The surface this nanobody comes to cover on SoxZ, a thiosulfate oxidation carrier complex protein from Chitinimonas, is made mainly of strands near the two ends of the chain and their adjoining loops. It mixes alanines and leucines with charged side chains.

The target sequence: MSIRIAAKLLKDITEIEVRATGPSEDGQRADPKTGKLIPINYLQQLLIKVDGRLLTEAHLGGGLSANNVFLFKARSLRPGATITVEWTRTEETRGKDGRPSTAQKTGSETLILGK

The starting nanobody: QVQLVESGGGPVEAGGSLRLSCAASGRYFIVFFMAWFRQAPGKEREFLSVLQEVDGKTSIADSVKGRFTMSRDPAKITVYLQMNGLKPEDTAVYYCAASSWYSVDFGKDAEDYDDWGQGTQVTVSS

Backbone model:
């Protein structure tokens, strides 16, 4: 999962751009070489935080592309503010009995604004 | 939006020097990066150098390191490119660029910049 955070400070607002790149498989697509279903692997959720406080959350699914751009507006942030993106993915795993199951994986990326 | 005006280009003999200037103007907003690129005929734009406006730090492309130096006028949003030891392969249109977006590992790709000057021609003769 790759996250790129960019910010643009304007007089009254700050624009925040989040680029999220990663596999987006809902378990319904077949691999053209093998004919087998590609394992479930998709971006489920993004949390956008500034200085530790939640600004917004996005609930997502396997229908998104592998490359997504999310645009947010916040009230004017100052240089030195910390923008954190926390992500959650749903990935197919092998269950104890060999049957497919899913698990969540999490991670984060942080940008310290213009300092 | 930032308006950018390059100057200082022109013909020069091999081994010579030129100093390019880029003056920025426009409505207030924060400019995080100023950069120099060049484009030779039939080639893609090539990154040369970037300056971070917050602290004045610069990074120079390896291809011109030791010959080119980027600097700024701290009183204005004006940047300079000092070009020494010029070679015929340095012949290109030189562009100034500015970005109001801040991100890590930013500033070396043309796609990182949202404002561009019209360019100034540098022609290095043998």
């Amino acid at each position: 999962m790759s996250i790129r955070i960019a910010a643009k400070l304007l007089k009254d607002i700050t624009e925040i751009e989040v680029r999220a790149t990663g596999p987006s498989e809902d378990g319904q697509r077949a691999d053209p070489k093998t004919g087998k279903l590609i394992p479930i692997n998709y971006l489920q959720q993004l949390l956008i935080k500034v200085d530790g406080r939640l600004l917004t959350e996005a609930h997502l699914g396997g229908g998104l592309s592998a490359n997504n751009v999310f645009l947010f507006k916040a009230r004017s942030l100052r240089p030195g503010a910390t923008i954190t993106v926390e992500w959650t993915r749903t990935e197919e795993t092998r269950g104890k009995d060999g049957r497919p199951s899913t698990a969540q994986k999490t991670g984060s990326e942080t940008l310290i604004l213009g300092k | 939006q930032v308006q950018l005006v390059e100057s200082g280009g022109g013909p020069v003999e091999a081994g010579g020097s030129l100093r390019l200037s880029c003056a920025a103007s426009g409505r207030y907003f924060i400019v995080f990066f100023m950069a120099w690129f060049r484009q030779a005929p039939g080639k893609e734009r090539e990154f040369l150098s970037v300056l971070q406006e917050v602290d004045g730090k610069t990074s120079i492309a390896d291809s011109v390191k030791g010959r080119f130096t980027m600097s700024r006028d701290p009183a204005k949003i004006t940047v300079y490119l000092q070009m020494n030891g010029l070679k015929p392969e340095d012949t290109a249109v030189y562009y100034c660029a500015a970005s109001s977006w801040y991100s890590v590992d930013f500033g070396k790709d043309a796609e990182d910049y949202d404002d561009w000057g019209q360019g100034t021609q540098v022609t290095v003769s043998s």

All structures and binding outcomes here come from computational prediction, and none has been measured. Residues are numbered sequentially along each chain, without an antibody numbering scheme. Each round makes a substitution in the template, the best design so far.

## Round 1: F106L

What happens when leucine replaces a phenylalanine in the binder's CDR3 loop? F106L scores below the starting design, which remains the template. The side chain stays hydrophobic but loses its ring. Neither design is placed reliably on the target, so contacts cannot explain the result.

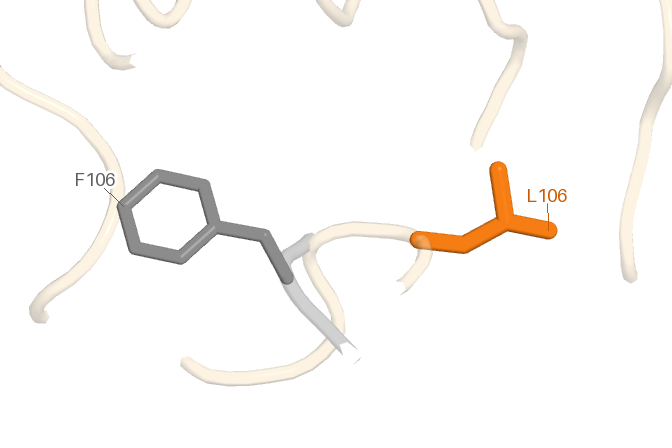
F106L is overlaid on the new pose, old side chain gray and new orange, with no target residue (blue in other close-ups) near enough to draw. Throughout, dashed lines are the polar contacts of just the one model drawn; the text counts only contacts that most of the models share.

## Round 2: W101R

Can arginine stand in for the tryptophan of CDR3? W101R is predicted to be damaging, and tryptophan stays. A broad aromatic surface gives way to a flexible, positive side chain, but again neither design has a dependable pose to show why that matters.

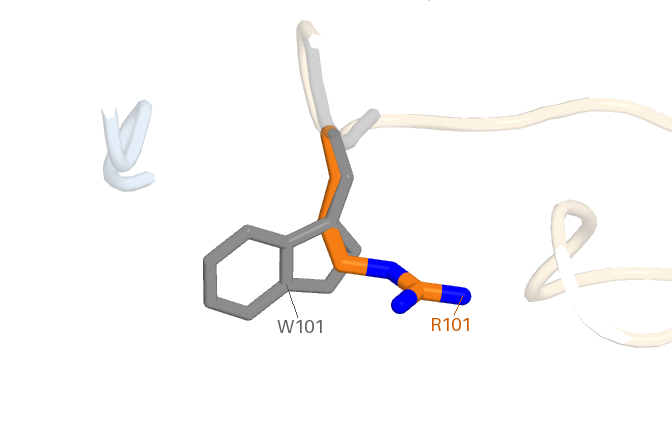
W101R is shown with the old binder laid onto the new pose and no target residue within drawing range.

## Round 3: I30M

Does it matter which hydrophobic side chain occupies position 30 in CDR1? I30M scores far above the template and is carried forward. Where the isoleucine design had no reliable placement, there is now a defined pose, with M30 resting against target L9. Methionine is longer and unbranched, so it may reach this leucine more easily.

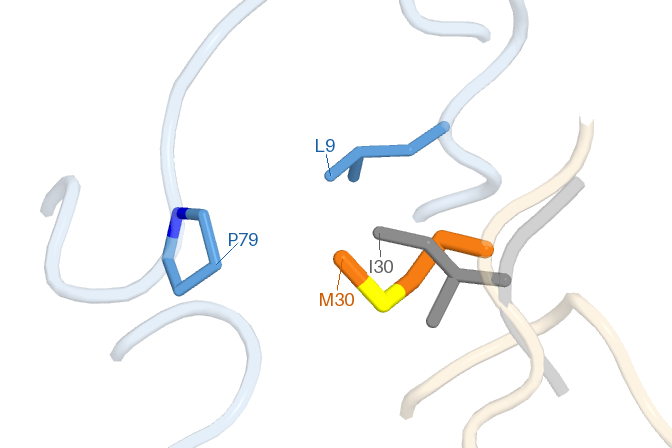
I30M is shown with target L9 and P79.

## Round 4: Y102K

How does lysine fare in place of tyrosine at position 102 in CDR3? Y102K is predicted to be severely damaging and is dropped. Y102 makes a backbone-to-backbone hydrogen bond with target A7, lies against target L111, L113 and G114, and hydrogen-bonds to the backbone of target K115. With lysine, the binder's placement becomes uncertain. A charged chain probably covers those leucines poorly.

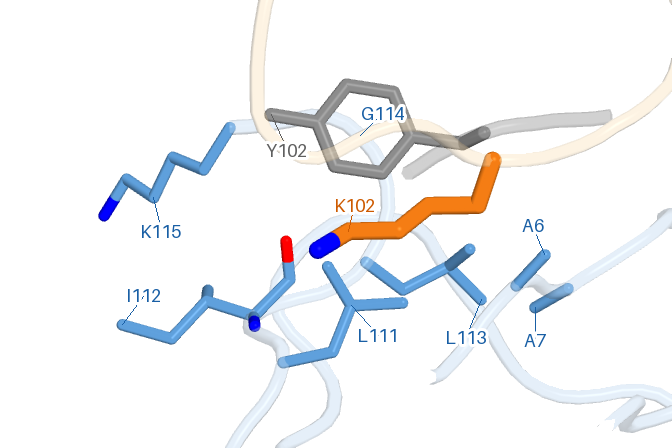
Y102K is laid onto the template's pose beside target A6, A7 and L111 through K115.

## Round 5: Y102Q

What about a polar but uncharged residue there? Y102Q scores far below the template, so tyrosine stays. Glutamine keeps the contacts with target A7, L111 and L113 and hydrogen-bonds to the target backbone at I112, G114 and K115, but no longer packs against G114.

Elsewhere, binder D105 and D112 gain salt bridges to target R4, while binder S103 loses its bond to target I5 and binder F106 leaves R4. The added polar contacts apparently cannot make up for the ring and these losses.

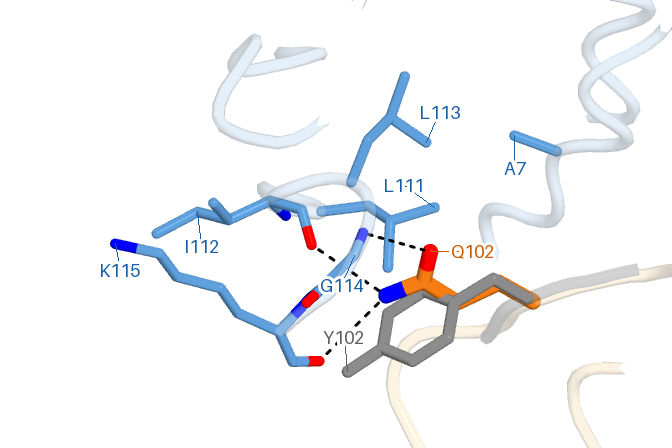
Y102Q appears with target A7 and L111 through K115.

## Round 6: S100T

What does an extra methyl group do at position 100 in CDR3? S100T is predicted to be advantageous and joins the template. Serine and threonine both sit against target K8, so the contacts leave the gain unexplained. Threonine may fit more snugly or steady the loop.

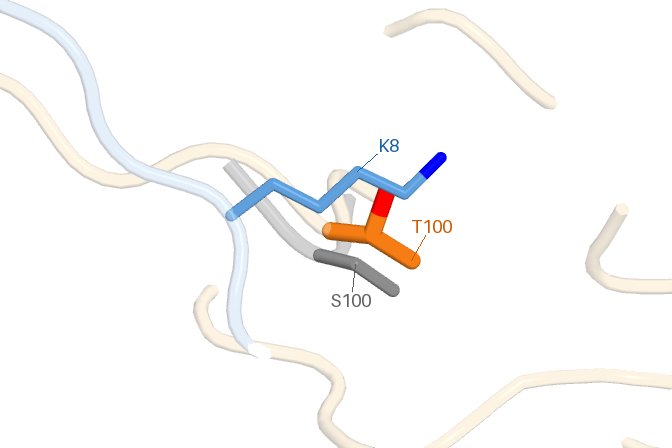
S100T is shown beside target K8.

## Round 7: Y102I

Would a purely aliphatic side chain suit the leucines facing binder position 102? Y102I scores far below the template and is set aside. Tyrosine's contacts with target A7, L111, L113, G114 and K115 give way to a pose too uncertain to interpret. Hydrophobicity alone seems insufficient here.

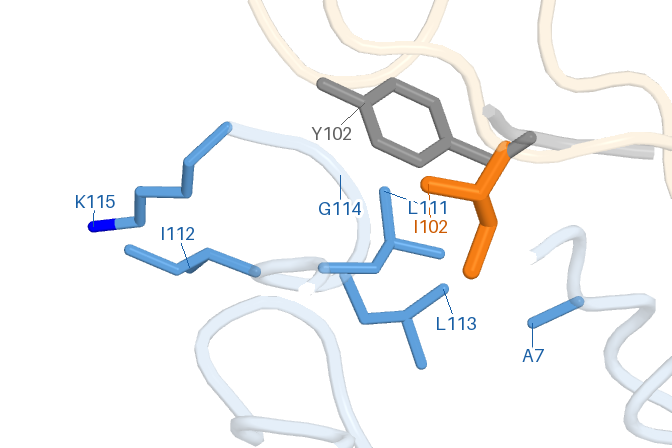
Y102I is overlaid on the template's pose with target A7 and L111 through K115.

## Round 8: V54N

How does CDR2 respond when its valine becomes a polar amide? V54N is predicted to be damaging, and valine is retained. V54 touches target G114, whereas asparagine touches target K115, and binder F32 loses its packing against target L113 and G114. The cost may lie partly in that neighbouring loss.

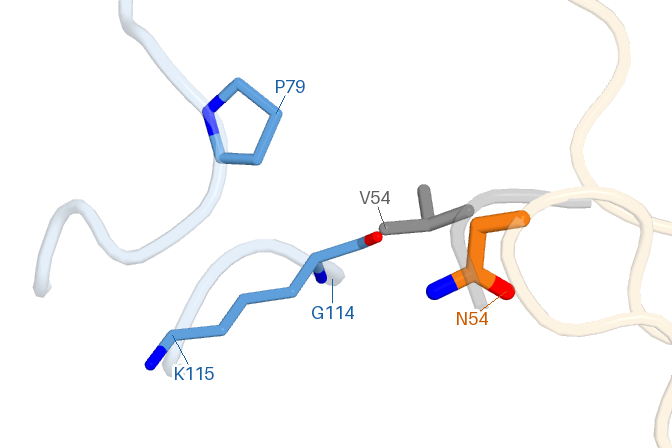
V54N is drawn with target P79, G114 and K115.

## Round 9: V104K

What follows from putting a positive charge at position 104 in CDR3? V104K scores above the template and is adopted. Valine only grazes target I5 and L111, while lysine forms a salt bridge with target E109. The likely explanation is that little packing is given up in return for pairing opposite charges.

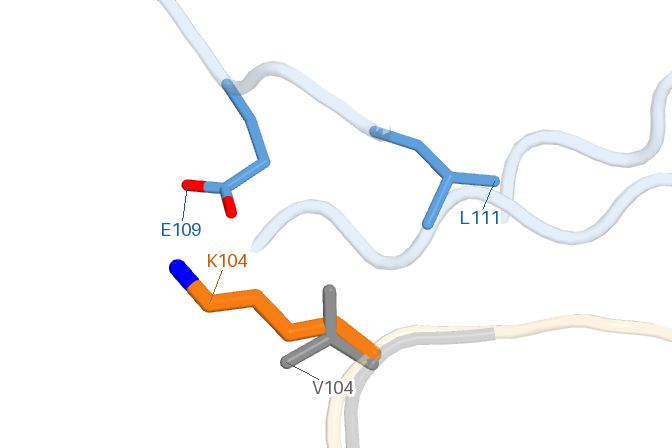
V104K appears with target E109 and L111.

## Round 10: M30T

Can threonine do the work of methionine in CDR1? M30T is predicted to be strongly damaging, leaving the template unchanged. Packing against target L9 is replaced by a backbone-to-backbone hydrogen bond with it. Binder T100 gains a hydrogen bond to target K8, but binder F29 and F32 lose their packing on target L9 and L113, respectively. This patch seems to value nonpolar coverage over extra hydrogen bonds.

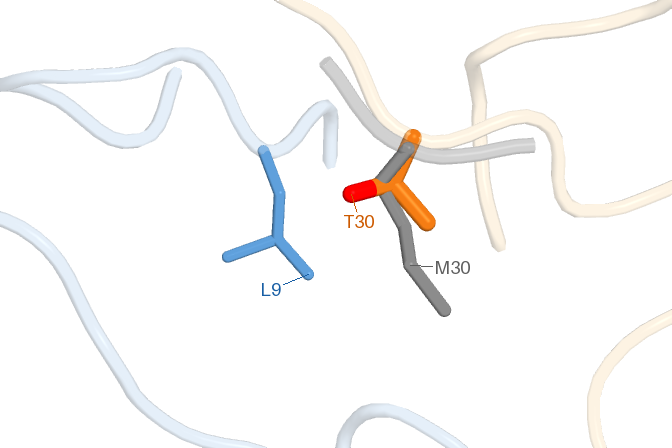
M30T is shown next to target L9.

## Round 11: Y102W

Is another aromatic residue interchangeable with binder Y102? Y102W scores far below the template and is not kept. Tryptophan preserves the bond to target A7 and the packing against target L111, L113, G114 and K115, but its other hydrogen bond moves from the backbone of K115 to that of target I112.

Binder F32 loses target L113, while binder D112 gains a salt bridge to target R4. These modest changes hardly explain so large a drop, though the bulkier ring may displace its neighbours.

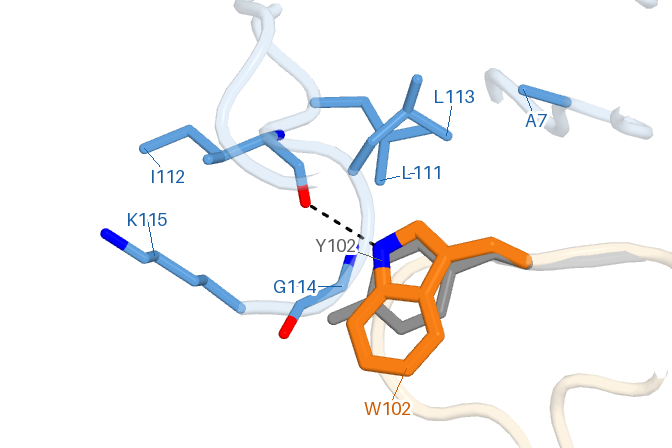
Y102W is drawn among target A7 and L111 through K115.

## Round 12: M30E

And if binder position 30 keeps roughly its length but carries a negative charge? M30E is predicted to be highly damaging, so methionine remains. Glutamate gives up target L9 and finds no lasting partner. Binder F32 also loses target L113, and binder F106 loses target R4. A carboxylate is costly to remove from water, which plausibly keeps it off the leucine.

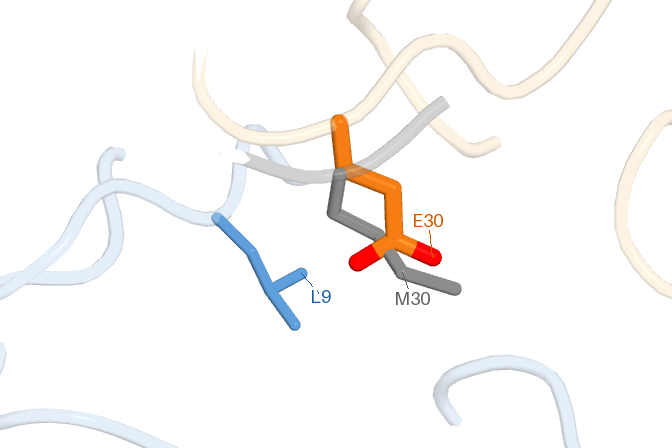
M30E appears with target L9.

## Round 13: S103V

What happens when serine 103 in CDR3 becomes nonpolar? S103V scores far below the template and is discarded. Serine hydrogen-bonds to the backbone of target I5 and touches target A6, while valine keeps only the A6 contact. Binder D112 gains a salt bridge to target R4, but binder F32 and F106 part from target L113 and R4, respectively. The missing hydroxyl is a likely cause, perhaps along with the added bulk.

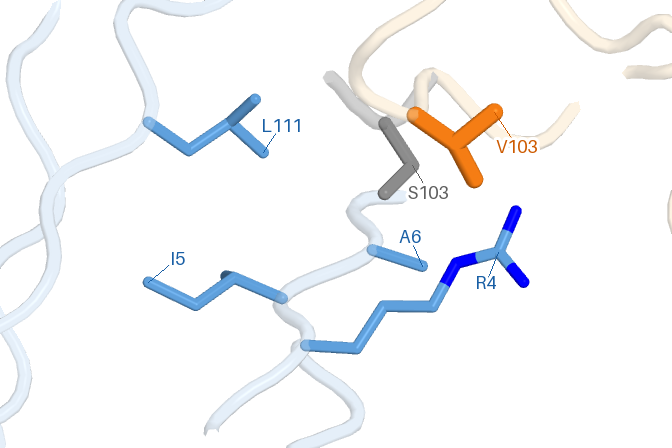
S103V is shown with target R4, I5, A6 and L111.

## Round 14: F32Y

What does a hydroxyl on the ring of F32 do in CDR1? F32Y is predicted to be very damaging, and phenylalanine stays. F32 packs against target L9 and L113, whereas tyrosine merely brushes target A7, L9, G114 and K115. Binder M30 loses L9 too, although binder T100 gains a hydrogen bond to target K8 and binder D112 a salt bridge to target R4. The hydroxyl may prevent the ring from settling against the leucines.

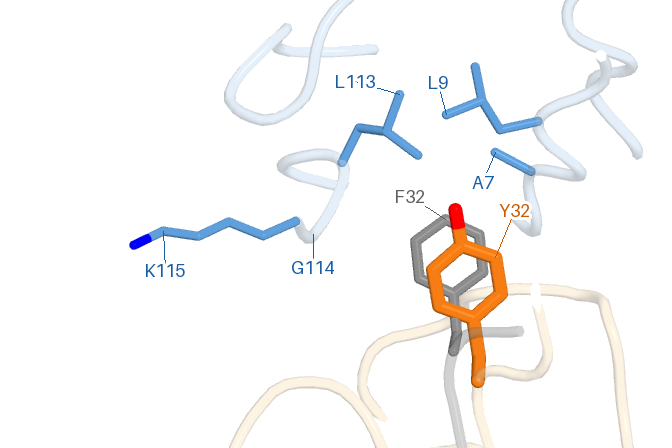
F32Y is drawn with target A7, L9, L113, G114 and K115.

## Round 15: S103I

How does a longer hydrophobic side chain fare at binder position 103? S103I scores far below the template, which keeps its serine. Isoleucine touches target R4 as well as A6, but loses the hydrogen bond to target I5. As with valine, binder D112 pairs with R4, binder F106 leaves it, and binder F32 leaves target L113. Both results suggest a need for a small hydrogen-bonding residue.

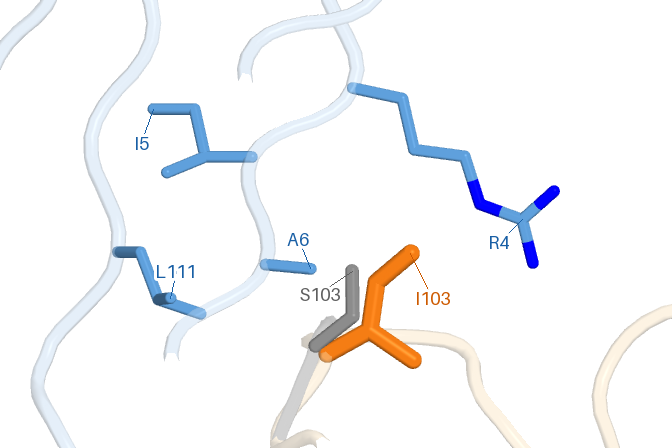
S103I appears beside target R4, I5, A6 and L111.

## The resulting design

The best design is I30M+S100T+V104K. It scores far above the start, and its interface is predicted with moderate confidence.

Its sequence: QVQLVESGGGPVEAGGSLRLSCAASGRYFMVFFMAWFRQAPGKEREFLSVLQEVDGKTSIADSVKGRFTMSRDPAKITVYLQMNGLKPEDTAVYYCAASTWYSKDFGKDAEDYDDWGQGTQVTVSS

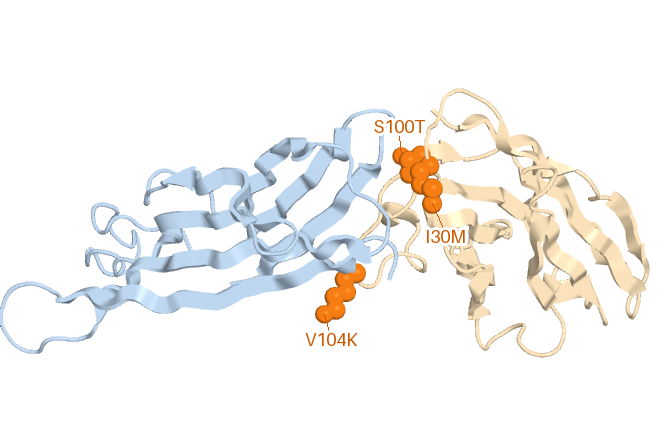
The whole complex is shown with the target pale blue, the binder pale orange and the side chains of I30M+S100T+V104K as orange spheres.

What, then, does this surface want from a binder? In CDR1, the predictions favor nonpolar coverage of target L9 by F29, a flexible M30 and F32, which also reaches target L113. In CDR2, they prefer valine to asparagine at position 54, which ends up against target P79.

In CDR3, they favor threonine at 100 against target K8 and tryptophan at 101, spread over target A6, A7, K8, E15 and E17. Tyrosine at 102 combines leucine packing with hydrogen bonds to the target backbone, and scores far above every replacement tried. A small serine at 103 bonds to the backbone of target I5, lysine at 104 pairs with target E109, and phenylalanine at 106 rests on target R4.

The predictions disfavor branched or acidic residues at binder position 30, a ring hydroxyl at 32, larger nonpolar residues at 103, and the ring-removing substitutions tried at 101, 102 and 106. New polar contacts are no guarantee of a gain: every variant that acquires the salt bridge from binder D112 to target R4 also loses packing and scores far below its template. The favored designs add contacts while keeping the target's leucines covered.